# Side-chain replacements in a minibinder against ImmR

The target was the HTH-type transcriptional regulator ImmR from Dorea: MDYKELGNRVREARTIYGITQSNLAERVGCSVQHISHIETGHTKASLPLLVKIANTLHVSVDYLLQDSLEENSSELSISIEVRSEKEKALIYSIVDGLRKGLDNFE

The starting design was a 72-residue minibinder: DEEENLSPESRSLFRRLLRLLKQLFRIEKRKIRQAGKNGMSPREVRRRERRLIQIQRNAVISIREILREEDQ

Modelled complex:
Amino acid sequence: MDYKELGNRVREARTIYGITQSNLAERVGCSVQHISHIETGHTKASLPLLVKIANTLHVSVDYLLQDSLEENSSELSISIEVRSEKEKALIYSIVDGLRKGLDNFE
Amino acid sequence: DEEENLSPESRSLFRRLLRLLKQLFRIEKRKIRQAGKNGMSPREVRRRERRLIQIQRNAVISIREILREEDQ
């Protein structure tokens, strides 16, 4: 287990979600110092705590641990469950805006 | 902080959109890392990764607001 890389992914996910270390600590029930040490790789997150972090940040535990192997080209599959035609239209509008933002990224 | 004024239906869609966003940006991050392997400087790789993170954060904020407005 590479705890440095796990910590980097926790920090990345928290930053993307837009909350502070203190807010994350409050939501998962630990000290902000503990979150800071997890994010820097200085301490090992227990599995129960890692699950709480993942749920709070709306990522999977696999995302946090994914420096396993990945890659070799194949295969990322991108999908989203659509539950109605109203949701479909809203999703298309949001994804279109994201793609335009990404096109301007370069 | 339960606070996000989203209906249960919008909250479900928000979570699904966050997963989609992560998938899309994993692809973009992989492209940046491949460029680093193909000669882009480490400084430029880090700059693009930081910018990608900021774009993701802004997207989450925008999606949340769009869903709040749909609930109204």
């Amino acid at each position: 287990m590479d705890y440095k890389e796990l910590g980097n992914r926790v920090r990345e996910a928290r930053t993307i979600y837009g909350i502070t270390q203190s807010n994350l600590a409050e939501r998962v029930g630990c000290s902000v110092q503990h979150i800071s040490h997890i994010e820097t790789g200085h301490t090992k997150a227990s599995l129960p705590l890692l699950v709480k972090i993942a749920n709070t940040l709306h990522v999977s535990v696999d995302y946090l641990l994914q420096d396993s192997l990945e890659e070799n080209s194949s295969e990322l599959s991108i999908s989203i469950e659509v539950r109605s035609e109203k949701e479909k239209a809203l999703i298309y509008s949001i994804v279109d805006g994201l793609r335009k933002g990404l096109d301007n990224f370069e | 902080d339960e606070e996000e004024n989203l209906s249960p239906e919008s909250r479900s869609l928000f979570r699904r959109l966050l997963r989609l966003l992560k998938q899309l940006f994993r692809i973009e991050k992989r492209k940046i890392r491949q460029a680093g392997k193909n000669g882009m400087s480490p400084r430029e790789v880090r700059r693009r990764e930081r910018r990608l993170i900021q774009i993701q954060r802004n997207a989450v904020i925008s999606i949340r607001e769009i869903l709040r407005e749909e609930d109204q």

The site was largely helical and drew on two stretches of the target, roughly Glu5 to Gly18 and Leu57 to Glu106. All structures and effects reported here are model predictions, plausible but not verified by experiment.

Every replacement was made in the binder, and each mutant was compared with the reference, the best design up to that point. The first reference was the starting design, which the model could not place reliably on the target.

## 1. Arg30→Lys

Arg30→Lys left predicted affinity essentially unchanged. The exchange kept a positive charge in the binder's first helix, and the binding mode remained as uncertain as before. Arginine was retained.

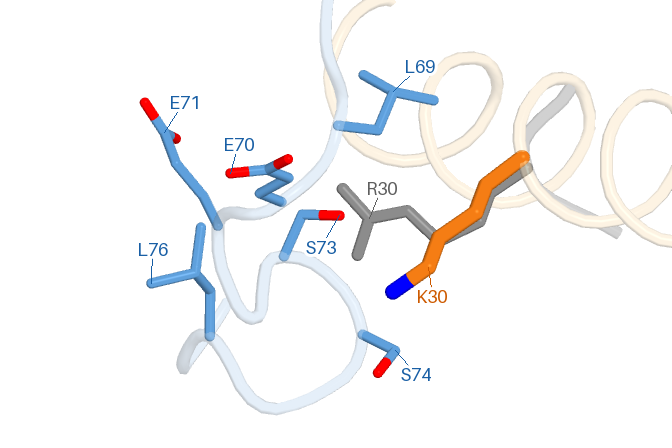
Arg30→Lys near target Glu70, Glu71 and Leu76, with the old side chain in gray, the new one in orange and target residues in blue. These views use one predicted model apiece and draw its polar contacts as dashes; the description keeps to bonds found in a majority of the models.

## 2. Arg26→Gly

Arg26→Gly was predicted to strengthen binding, and this mutant became the reference. The binder now adopted a defined position, although Gly26, in the first helix, made no persistent contact with the target. The long, charged arginine may have obstructed the approach of the helix, but the contacts did not establish this.

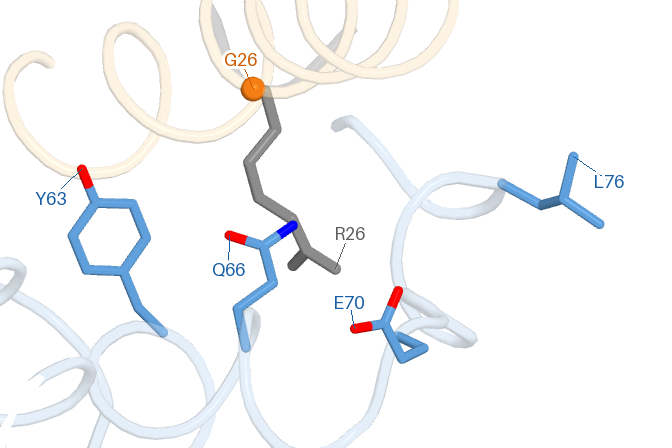
Arg26→Gly beside target Tyr63, Gln66, Glu70 and Leu76.

## 3. Glu28→Gln and Ala59→Pro

Together, Glu28→Gln and Ala59→Pro produced a large predicted loss and were discarded. Glu28 in the first helix had rested against target Leu102, and Ala59 in the second had grazed target Leu98; the mutant could no longer be docked reliably. Proline lacks the backbone NH needed for helical hydrogen bonding and was the likelier cause, though neither replacement was tested alone.

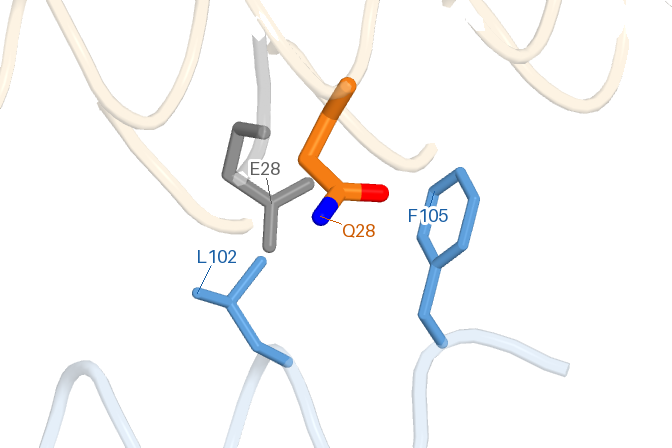
Glu28→Gln with target Leu102 and Phe105.

## 4. Lys22→Ala

Lys22→Ala was expected to enhance affinity and was carried forward. The lysine, in the first helix, had lain against target Ile16, Val59 and Tyr63. Alanine kept the Val59 and Tyr63 contacts, while target Ile16 was taken up by binder Ile53 and, through a backbone hydrogen bond, by binder Arg57. Removing a charge from this mostly nonpolar patch plausibly accounted for the benefit.

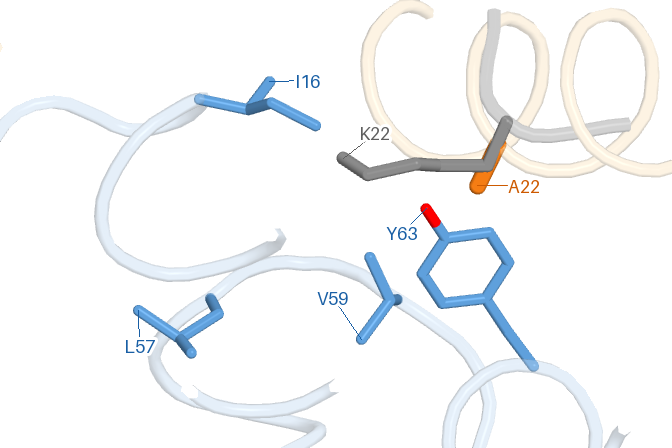
Lys22→Ala among target Ile16, Leu57, Val59 and Tyr63.

## 5. Leu13→Glu

With Leu13→Glu, predicted affinity fell sharply, and the reference stood. Leu13, early in the first helix, had nestled against target Glu87 and Ile91, whereas the mutant had no dependable binding mode. A carboxylate probably suited neither the acidic neighbor nor the hydrophobic one.

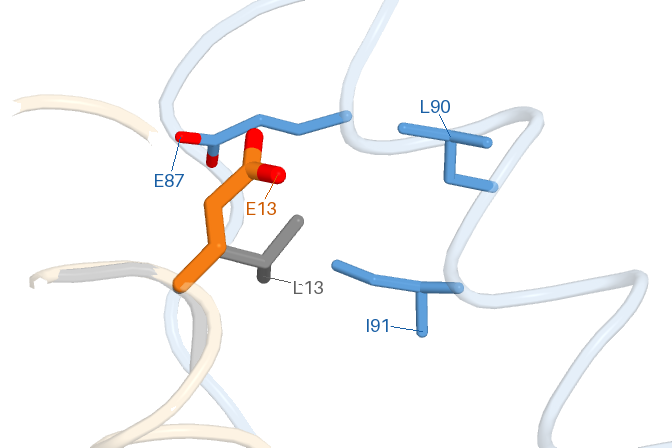
Leu13→Glu laid onto the earlier design's pose, with target Glu87, Leu90 and Ile91.

## 6. Leu18→Met and Phe25→His

The combination of Leu18→Met and Phe25→His gave a large predicted gain and became the reference. Both positions lay in the first helix. Methionine met target Tyr17 and His58, just as leucine had. Position 25 changed partners: phenylalanine had touched target Leu102, but histidine lay against target Glu12, Ile16 and Tyr63, a mixed surface that may favor a polar ring.

Binder Glu3, Phe14 and Arg48 also gained contacts with target Tyr17, His58 and Phe105, respectively, while binder Ile53 left target Ile16. This mutant alone could not apportion the gain between the replacements.

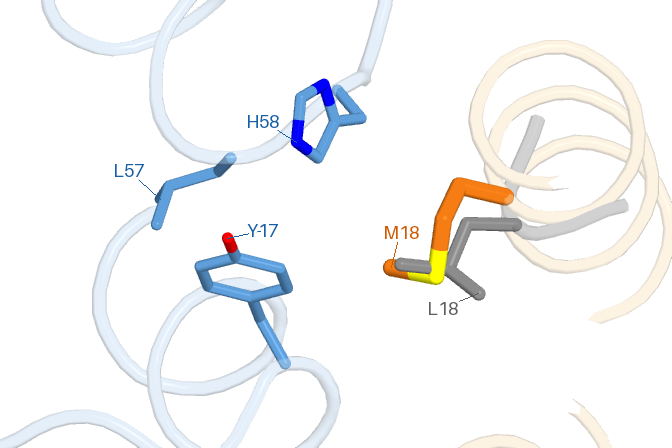
Leu18→Met with target Tyr17, Leu57 and His58.

## 7. Leu13→Glu

Applied to the new reference, Leu13→Glu was predicted to destabilize the complex severely and was not kept. This time the binder stayed docked, with Glu13 close to the like charge of target Glu87 and no longer touching target Ile91. Binder Arg16, Leu17 and Leu21 lost their respective contacts with target Ile80, Ile94 and Leu98. New contacts, including binder Leu20 with target Ile91, did not compensate. Charge repulsion and lost hydrophobic packing together offered a likely explanation.

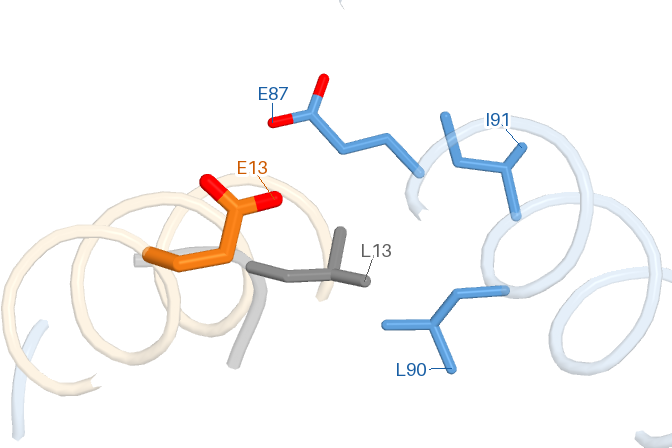
Leu13→Glu with target Glu87, Leu90 and Ile91.

## 8. Arg51→Leu and Ile53→Val

Arg51→Leu with Ile53→Val had no appreciable effect on predicted binding, so neither was adopted. In the second helix, leucine lay against target Phe105 as arginine had, and valine preserved the contacts of isoleucine with target Glu12 and Thr15. Binder Glu49 drew near the like charge of target Glu12. Both positions seemed to need little more than some aliphatic surface.

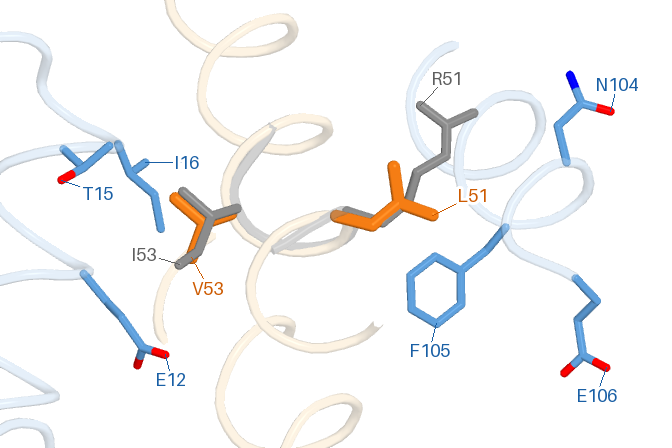
Ile53→Val and Arg51→Leu with target Glu12, Thr15, Ile16 and Phe105.

## 9. Ala35→Lys

Ala35→Lys was predicted to be neutral, and alanine remained. The alanine, late in the first helix, had no lasting partner, whereas lysine formed a salt bridge with target Glu106. Exposed ion pairs at a flexible chain end often contribute little, as may have happened here.

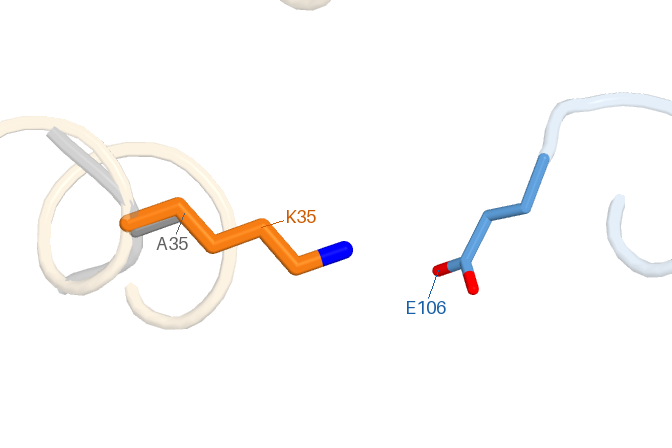
Ala35→Lys with target Glu106.

## 10. Gln34→Arg

Predicted affinity held steady with Gln34→Arg, which was not carried forward. Neither side chain engaged the target consistently, so this position in the first helix appeared to lie outside the interface.

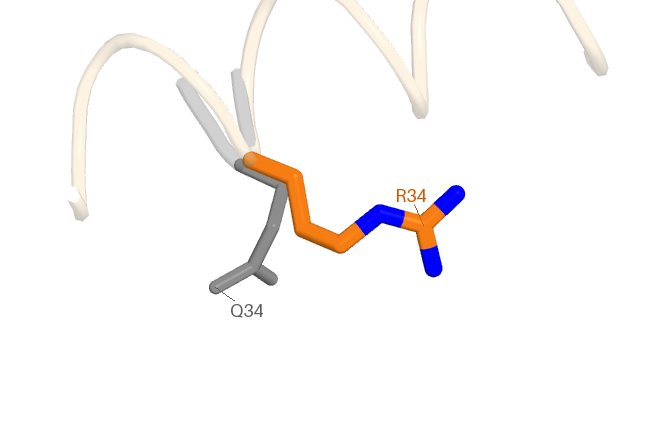
Gln34→Arg, with no target residue close enough to be drawn.

## 11. Ala35→Lys and Ile55→Tyr

Pairing Ala35→Lys with Ile55→Tyr brought neither a predicted gain nor a loss, and the reference stayed. Lys35 now only brushed target Glu106. Tyr55, in the second helix, kept the contacts of isoleucine with target Gly101, Leu102 and Phe105 and added a hydrogen bond to the backbone of target Leu98. Any benefit may have been offset as binder Leu20 parted from target Ile80, and binder Ile32 and Arg48 from target Phe105.

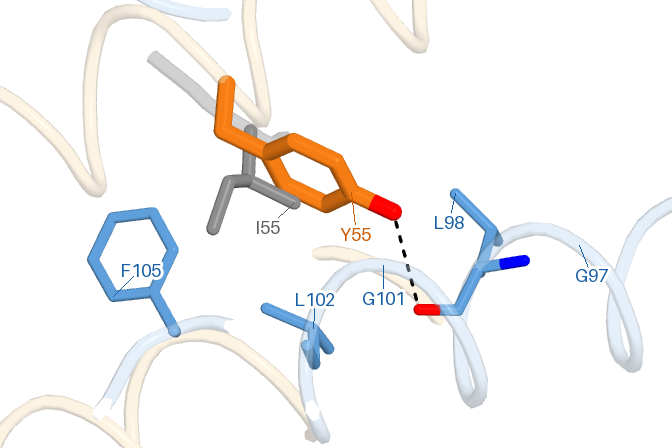
Ile55→Tyr with target Gly97, Leu98, Gly101, Leu102 and Phe105.

## 12. Arg16→Met

Arg16→Met was expected to reduce affinity greatly and was rejected. From the first helix, Arg16 had formed a salt bridge with target Glu87 and a hydrogen bond to the backbone of target Glu81. It had also lain along target Ile80 and Arg83, despite the latter's like charge. Methionine kept only the Ile80 contact.

Binder Leu20 and Gln23 shifted from target Ile80 and Ile78 toward Leu76, and binder Leu17 lost target Ile94. The guanidinium group thus appeared to anchor this stretch in a way that a nonpolar chain could not.

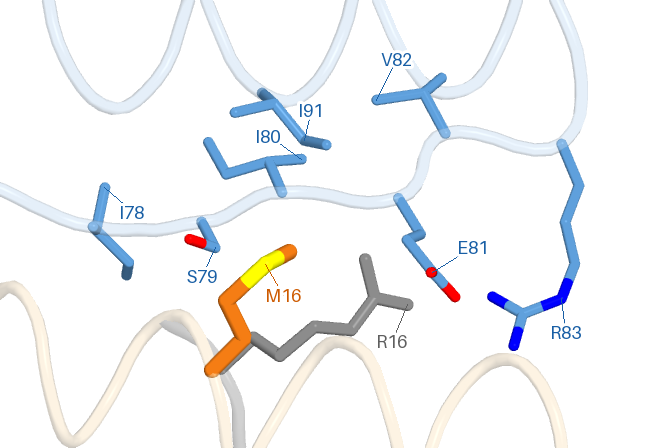
Arg16→Met with target Ile80, Glu81, Arg83 and Ile91.

## 13. Ile55→Tyr and Gln56→Leu

Ile55→Tyr together with Gln56→Leu was predicted to stabilize the complex, and both entered the reference. Tyr55 retained the contacts of isoleucine, added packing against target Leu98 and hydrogen-bonded to the backbone of target Gly97 and Leu98. Leu56, like the glutamine before it, touched target Ile16, but offered a better hydrophobic match.

Binder Leu24 reached target Leu102, binder His25 reached target Arg9, and binder Lys29 paired with target Asp67. Binder Ile32 and Arg48 lost target Phe105, and binder Glu70 lost its salt bridge to target Lys86. Since Tyr55 had not helped in mutant 11, Leu56 or the pairing probably mattered, although Leu56 was never tested alone.

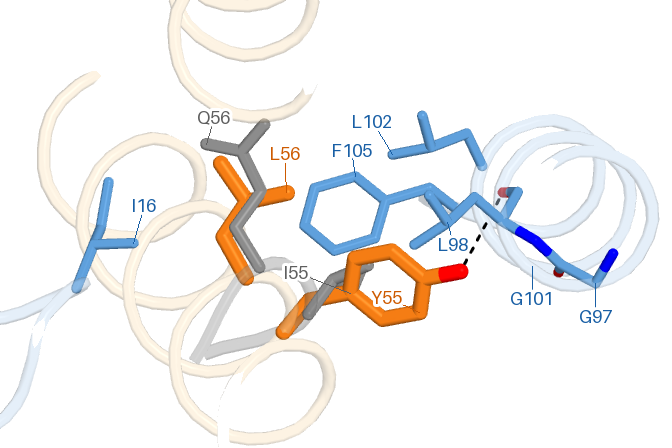
Ile55→Tyr and Gln56→Leu with target Ile16, Gly97, Leu98, Leu102 and Phe105.

## 14. Met18→Leu

The reversion Met18→Leu left predicted binding much as it was, and methionine was kept. Both residues lay against target Tyr17 and His58. Binder Arg19 gained a backbone-to-backbone hydrogen bond with target His58, while binder Glu3 lost its hydrogen bond, and Phe14 its contact, with that residue. This equivalence suggested that His25 had supplied most of the predicted gain in mutant 6, although the background had since changed.

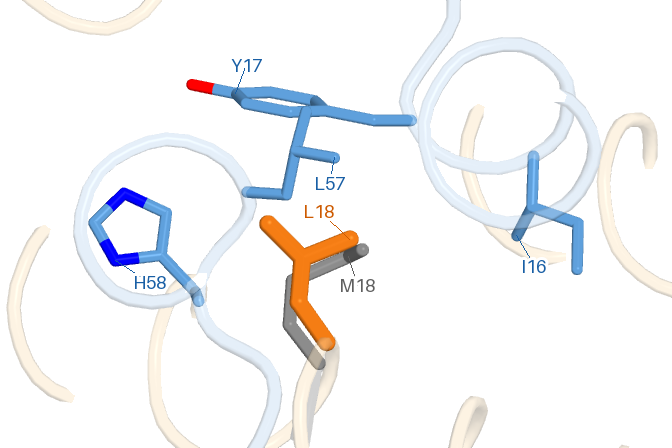
Met18→Leu with target Ile16, Tyr17, Leu57 and His58.

## 15. Ala22→Gly

Ala22→Gly made little difference to predicted affinity and was not adopted. Alanine had touched target Val59 and Tyr63, whereas glycine only skimmed Tyr63. Binder Arg19 moved against target Val59, perhaps making up for the missing methyl group.

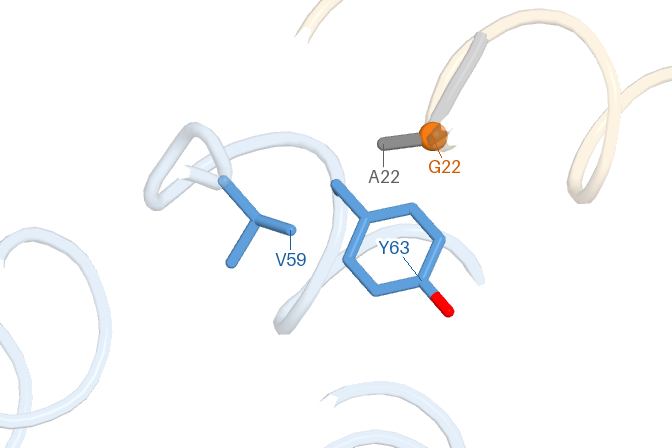
Ala22→Gly with target Val59 and Tyr63.

## 16. Leu13→Phe and Arg48→Pro

Leu13→Phe combined with Arg48→Pro was predicted to weaken binding drastically, and both were dropped. Leu13 had fitted against target Glu87 and Ile91, while Arg48 in the second helix had only lightly touched target Phe105 and Glu106. The mutant had no well-defined position on the target. The larger ring may have crowded its site, or proline may have distorted the helix; the two could not be separated.

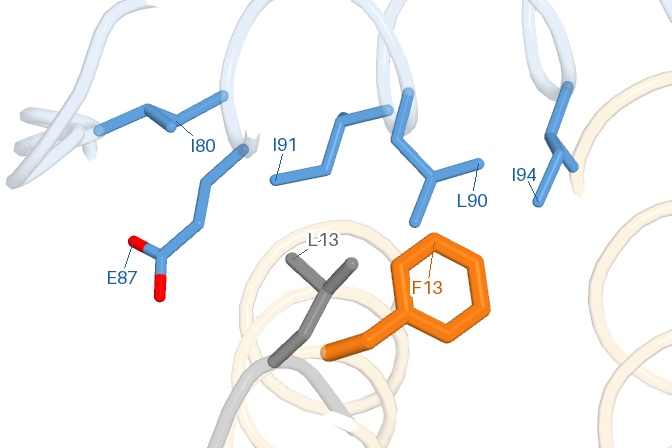
Leu13→Phe with target Ile80, Glu87, Leu90, Ile91 and Ile94.

## 17. Ala22→Phe

With Ala22→Phe, predicted affinity stayed about level, and alanine was retained. The ring kept target Val59 and Tyr63 and also reached target Ala13, Ile16 and His58. Binder Arg30 gained a salt bridge with target Glu71, but binder Lys29 lost its own with target Asp67. As glycine, alanine and phenylalanine performed alike, the earlier drawback of lysine was more likely its charge than its size.

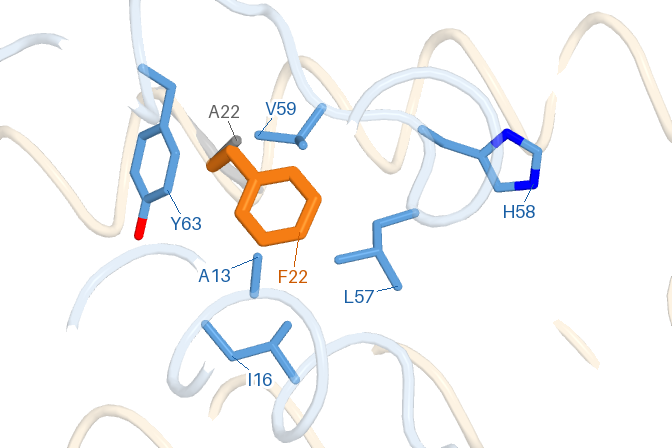
Ala22→Phe with target Ala13, Ile16, His58, Val59 and Tyr63.

## The final design and the preferences of the target

The best design was mutant 13, which carried Leu18→Met, Lys22→Ala, Phe25→His, Arg26→Gly, Ile55→Tyr and Gln56→Leu. It had a confidently modelled interface and a large predicted gain over the start.

Its sequence was: DEEENLSPESRSLFRRLMRLLAQLHGIEKRKIRQAGKNGMSPREVRRRERRLIQYLRNAVISIREILREEDQ

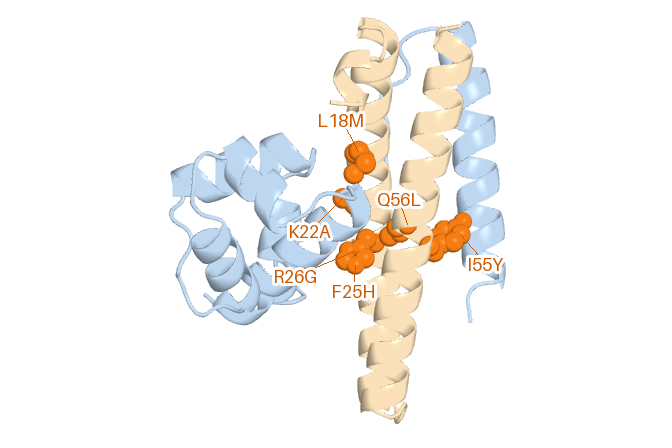
The whole final complex, with the target in pale blue, the binder in pale orange and the side chains that differ from the start as orange spheres.

The predictions favored a hydrophobic face with well-placed polar anchors. In the binder's first helix, the clearest requirements were leucine at 13, against target Glu87 and Ile91, and arginine at 16, reaching target Glu87 and the Glu81 backbone. Binder Leu17, Leu20, Leu21 and Leu24, though not varied, covered target Ile78, Ile80, Ile94, Leu98 and Leu102.

Histidine appeared to suit binder position 25, where it met target Glu12 and Ile16 and hydrogen-bonded to target Tyr63. Position 22 accepted uncharged residues of very different sizes, 18 took leucine or methionine, and 26 favored glycine over arginine. In the second helix, the model preferred Tyr55 and Leu56 as a pair, facing the target's last helix and Ile16, respectively.

The predictions argued against an acid at binder position 13, loss of the arginine at 16, lysine at 22 and, less certainly, proline in the second helix. Extra positive charge at 34 or 35 offered no predicted advantage.